Designing a minibinder against a Rap1a immunity protein domain

A phenylalanine on a beta strand is the landmark of this site, with leucines on the strands nearby and acidic side chains around them. The target is a Rap1a immunity protein domain-containing protein from Paracoccaceae, and the binder is a helical miniprotein of 83 residues.

Target sequence: MFRPVTLSLCLALAAGPGHALRCASLDAAAMYRHAAGSEHRHVIVHGAFLRDGPDRPLPVETEEGAPASYLYDALFFGDIASRVGFHTPAELEVTVLVACVSAWCGTPPEDGEDVLAFLRMDDNRDYYLEVEPCPTTLLVAPAQDDLDRITACMAGRDCGMDD

Starting binder: SAFELLALLMGGGLSFDERETVVEALKEKVDAARAAAGGDEDDPEVKRARRRLQFGLVLFERWVASNQPDLKDEVDKIIERLQ

A model of the two together, with the target as the first chain:
Amino acid sequence: MFRPVTLSLCLALAAGPGHALRCASLDAAAMYRHAAGSEHRHVIVHGAFLRDGPDRPLPVETEEGAPASYLYDALFFGDIASRVGFHTPAELEVTVLVACVSAWCGTPPEDGEDVLAFLRMDDNRDYYLEVEPCPTTLLVAPAQDDLDRITACMAGRDCGMDD
Amino acid sequence: SAFELLALLMGGGLSFDERETVVEALKEKVDAARAAAGGDEDDPEVKRARRRLQFGLVLFERWVASNQPDLKDEVDKIIERLQ
Repeated sequence: MFRPVTLSLCLALAAGPGHALRCASLDAAAMYRHAAGSEHRHVIVHGAFLRDGPDRPLPVETEEGAPASYLYDALFFGDIASRVGFHTPAELEVTVLVACVSAWCGTPPEDGEDVLAFLRMDDNRDYYLEVEPCPTTLLVAPAQDDLDRITACMAGRDCGMDD
Repeated sequence: SAFELLALLMGGGLSFDERETVVEALKEKVDAARAAAGGDEDDPEVKRARRRLQFGLVLFERWVASNQPDLKDEVDKIIERLQ
């Protein structure tokens, strides 16, 4: 007894997200692991941003009719994380990079909003906040447990890293 | 220092009146930088002091919105005066 297979074609088109962009909900440890697995260096900070300039277009190809990715200059004020906590005061110049993928753009921090952020640091020691449609570098209104988790990750404890 | 003043505003322990005193201290640093620069608003130290004052005012406004929203008109008057 054999069955004809007539449903195989419709699965090729159902792989996309639903009505909105579907994002995995990352906790602080998962954001740390994502940054640690990157080929780029990151500095982890807790504090707030202030916009310091207008939006400028990023030099990337954009789908016709879709929003364009952009950047702006910002200032950061707060603390840099270490293996002993968020106790290193810093004032940093940061370039905020806002990526748009199809119709979805990242949501950058509001001025003065309390955030945990992962800043990419390049070879010139310039800092970038990469804001993507699915948040991997920014946690708004972090709880103390989020900060404690980052500290533990940096000290090599309780991060879910099986290295 | 201006750095320490901003750190106080980042915390939750100050009253409305104490926060007003801190942002006024940031304004005094702007005025001092202007005097040292002979009124040159493009001087790097004047611009830095003004950015720190702006940062402090944003932090104060957000704290009021979250903690004492009935004082919104009062903080708006302070911001207008110090900008």

The binder meets the target's F77 and its surroundings with helices 1 and 3. Every structure and binding effect described here comes from computer prediction, with nothing measured. Each design adds mutations to the current lead, which at first is the starting binder.

1. Would F3->D in helix 1 hurt how the binder holds on to the target? Yes, it is predicted to hurt. The binder's F3 rests against the target's F77, P89, A90 and E91. Aspartate gives up that packing and puts a negative charge near E91, which probably repels it. The binder's M10, R51 and F55 also lose contacts, and the mutation is dropped.

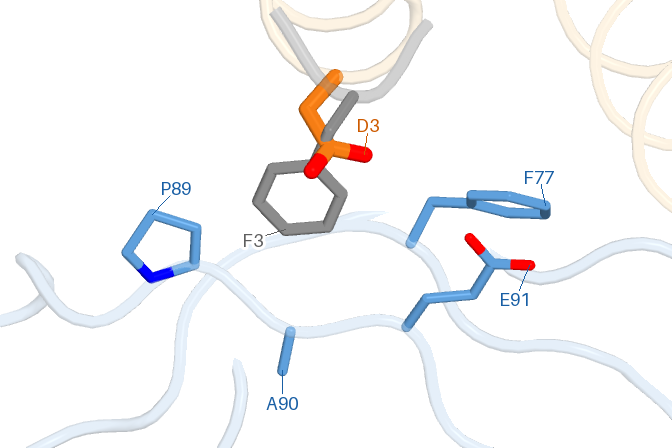
F3->D beside the target's F77, P89, A90 and E91, with the old side chain in gray, the new one in orange and target residues in blue. In every panel, a dashed line is a polar contact in that particular model; the text follows the consensus of the predictions, so the two can differ.

2. Does the L59->A design bind better or worse than the current lead? Worse, by prediction. L59, in helix 3, lies against the target's loop residue G112. Glycine leaves the backbone exposed for a long side chain to cover, and alanine seems too short to reach it. The starting binder stays in front.

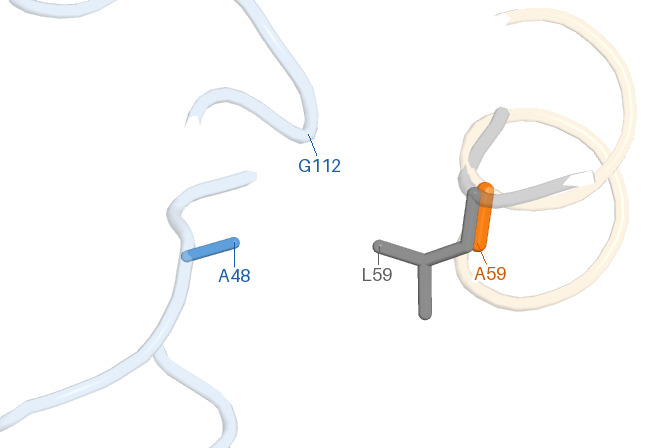
L59->A with the target's A48 and G112.

3. If we introduce R51->K and L57->K in helix 3, should we expect improvement? Yes, improvement is expected, and this design becomes the current lead. K51 keeps the arginine's salt bridge to the target's D52, while position 57 makes no lasting target contact as either residue. The contacts do not explain the gain, and neither mutation can take the credit alone.

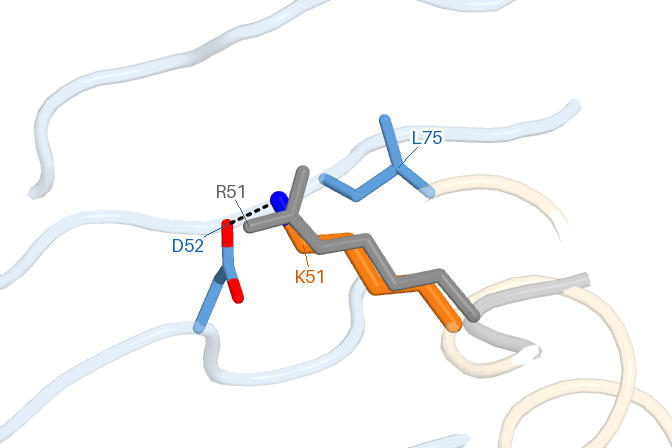
R51->K with the target's D52 and L75.

4. Does the F3->L design lose affinity for the target? No, its predicted affinity rises, so L3 is carried forward. In the current lead, F3 touches the target's F77, P89 and A90, whereas leucine touches F77 and E91. Unlike aspartate, it keeps this position nonpolar, and its smaller, branched shape may fit more comfortably than a ring.

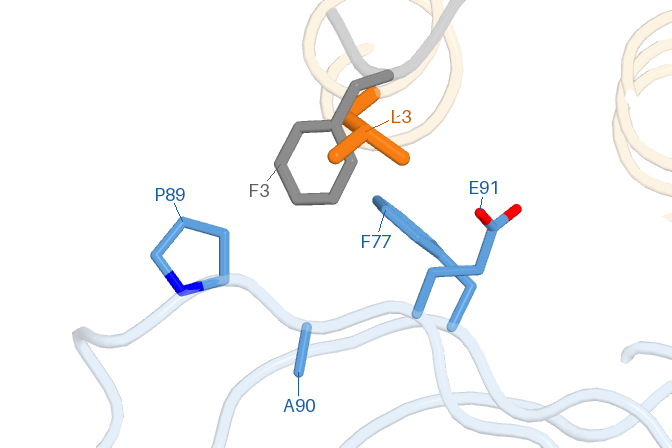
F3->L with the target's F77, P89, A90 and E91.

5. Is the L6->G design a better binder than the current lead? No, it is predicted to bind far worse and is set aside. L6, in helix 1, sits against the target's F77, and glycine has no side chain to offer. The binder's L3 and M10 lose F77 too, which suggests that L6 supports a whole nonpolar cluster. Glycine may also loosen the helix.

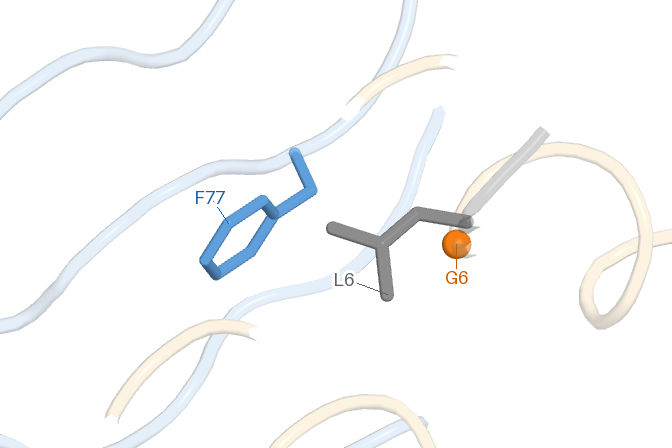
L6->G with the target's F77.

6. Does R62->M improve the fit at the interface? No, modelled binding worsens, and R62 stays. From helix 3, this arginine forms a salt bridge with the target's E110, hydrogen bonds to the backbone of D111 and G112, and leans on G112 and E113. Methionine retains only the G112 contact, so length without charge or hydrogen bond donors appears insufficient.

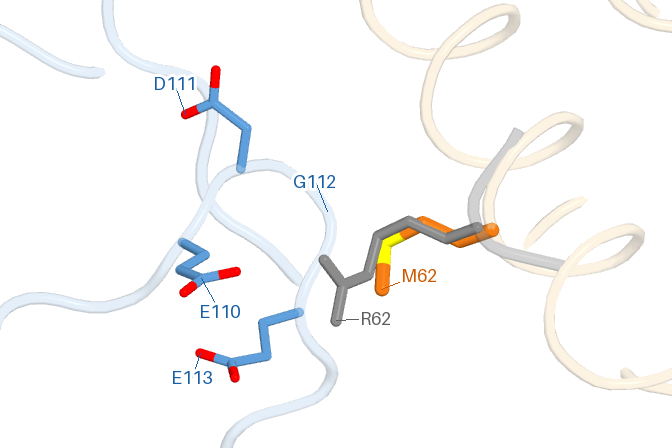
R62->M with the target's E110, D111, G112 and E113.

7. Would R62->H weaken the binder's grip? Yes, a weaker grip is predicted, leaving the current lead unchanged. Histidine still touches the target's G112 and E113, and the binder's V58 picks up the target's L50. But the salt bridge and backbone hydrogen bonds vanish, presumably because histidine is shorter and mostly uncharged.

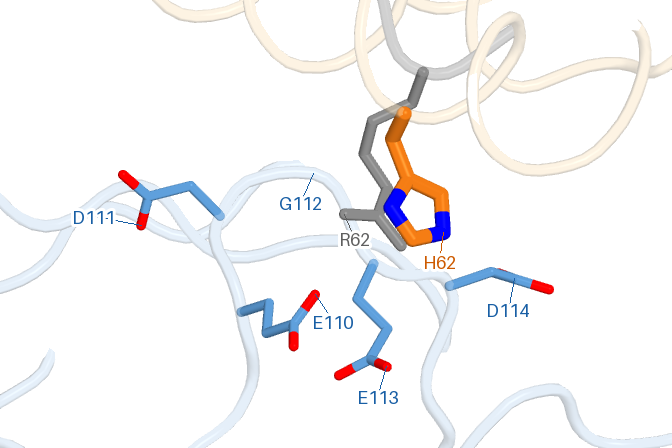
R62->H with the target's loop from E110 to D114.

8. With R52->M and V58->S in helix 3, is binding better or worse? Far worse in the prediction, so neither is kept. In the current lead, R52 pairs with the target's E91 and V58 rests on its D111. The mutant cannot be placed reliably on the target, so its contacts are unknown. The lost charge, the lost packing or both could be responsible.

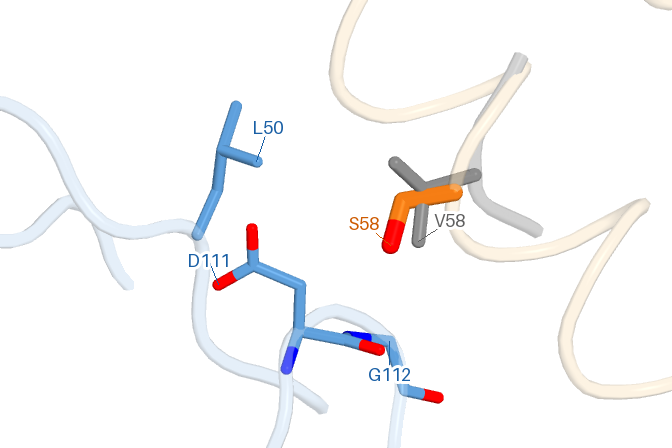
V58->S with the target's L50, D111 and G112.

9. Should we expect F55->Y to improve the binder? No, expect a large decline, and the current lead stands. F55, in helix 3, nestles among the target's A48, F49, L50, L75, F76 and F77. Tyrosine hydrogen bonds to the backbone of A48 and F77 but keeps packing only with L50 and F77, while the binder's L3, K51 and L59 lose contacts. Accommodating the hydroxyl seems to cost more than its bonds repay.

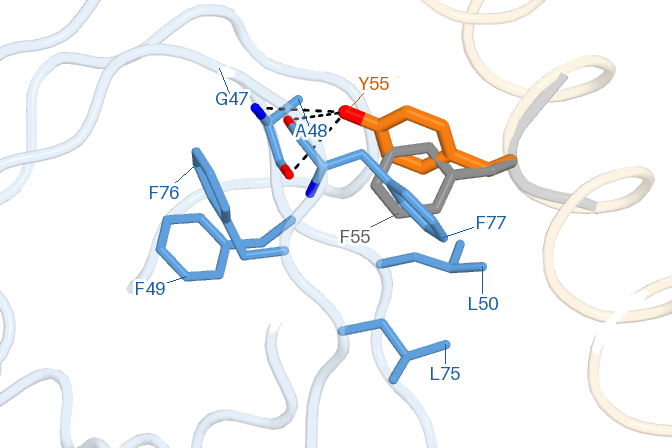
F55->Y with the target's G47 to L50 and L75 to F77.

10. Does the design with A7->V and R52->H lose affinity? Yes, predicted affinity falls, and both are discarded. In helix 1, A7 touches the target's F77, but the larger valine does not. H52 makes a hydrogen bond to the target's E91 in place of the arginine's salt bridge. The binder's R48 now pairs with E91, apparently without making up the loss, which could stem from either mutation.

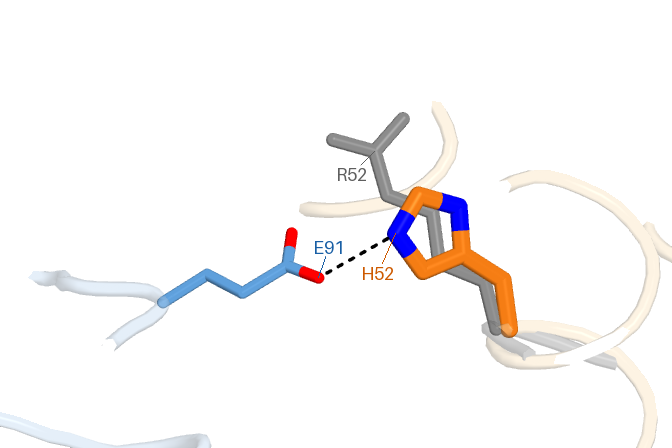
R52->H with the target's E91.

11. Does R62->P make a better binder than the current lead? No, it makes a far worse one by computation and is not kept. Proline loses all of the arginine's contacts with the target's loop from E110 to E113. It also tends to distort helices, which may be why it fares worse than methionine or histidine.

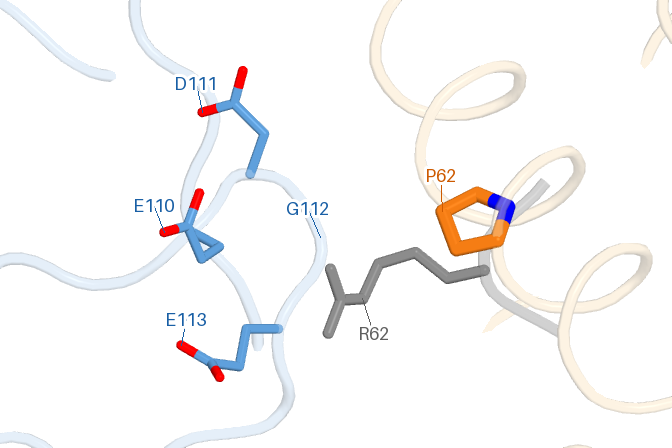
R62->P with the target's E110, D111, G112 and E113.

12. Does F55->M improve complementarity with the target? Yes, predicted binding improves, making this the current lead. Methionine keeps the target's A48, F49, L50 and F77 but lets go of L75 and F76. The binder's R52 gains contact with F77, while M10 leaves G47 and A48. Taken with the tyrosine result, this suggests a snug patch that suits a flexible nonpolar chain better than a rigid ring.

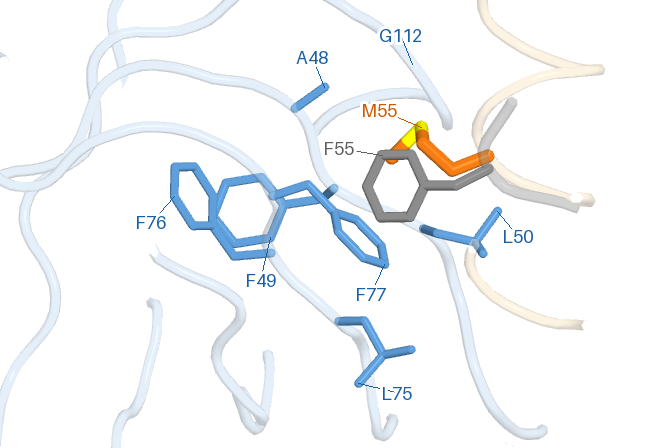
F55->M with the target's A48 to L50, L75 to F77 and G112.

13. Would K51->E hurt binding? Yes, it is predicted to hurt badly, so K51 remains. The lysine lies against the target's D52 and L75 and forms a salt bridge with D52. With glutamate, no dependable binding arrangement emerges. Repulsion between the two negative charges is the likely cause.

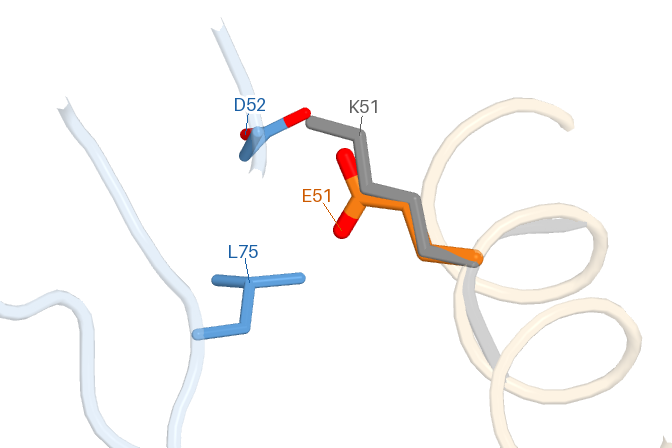
K51->E laid onto the earlier design's pose, with the target's D52 and L75.

14. Does the design with K51->R and M55->F bind better or worse than the current lead? Far worse, as modelled, and it is dropped. Both mutations restore starting residues. R51 still pairs with the target's D52 and touches L75, and F55 touches the same target residues as M55, so the contacts leave the decline unexplained. Its direction agrees with designs 3 and 12.

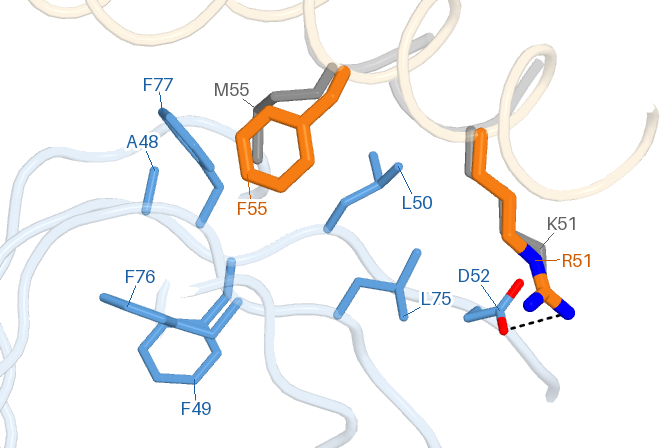
M55->F and K51->R with the target's A48 to L50, D52 and L75 to F77.

15. If we introduce R52->Y and L59->N, should we expect a gain? No, a large decline is expected, and neither is carried forward. Y52 touches the target's F77 and E91, but a hydrogen bond replaces the salt bridge to E91. N59 loses the target's G112, as alanine did, and the binder's R62 loses its hydrogen bond to D111. Either mutation could contribute.

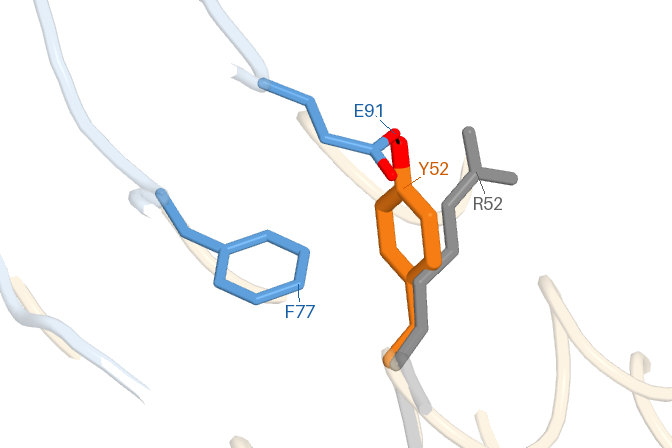
R52->Y with the target's F77 and E91.

The best binder overall is design 12, which carries F3->L, R51->K, F55->M and L57->K. It is predicted to bind far better than the start, with a confidently modelled interface.

Final binder: SALELLALLMGGGLSFDERETVVEALKEKVDAARAAAGGDEDDPEVKRARKRLQMGKVLFERWVASNQPDLKDEVDKIIERLQ

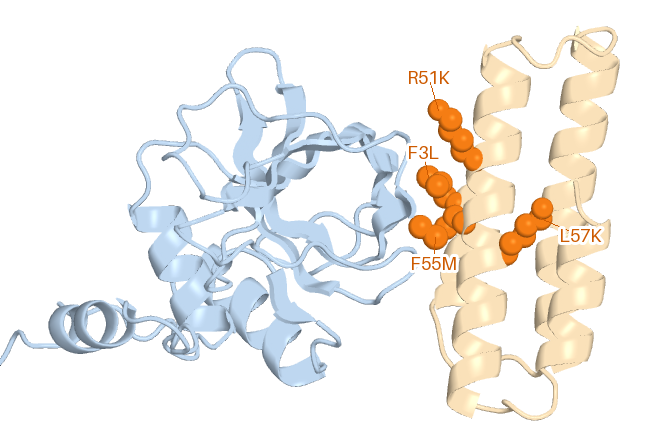
The final complex, with the target in pale blue, the binder in pale orange and side chains that differ from the start as orange spheres.

The predictions favor a nonpolar center on the target's F77 and the strand from A48 to L50, supplied by the binder's L6, M10 and M55. Methionine is preferred to either aromatic residue tried at 55, and leucine to phenylalanine at 3. Position 59 appears to need leucine's reach to cover the target's G112.

Around that center, they favor long, positively charged side chains facing the target's acids: K51 for D52, R52 for E91 and R62 for E110 and the adjoining backbone. The case for R52 is less direct, since it was only changed alongside other residues. They argue against acids at 3 and 51, glycine at 6, a tyrosine hydroxyl at 55, and trading R62 for methionine, histidine or especially proline.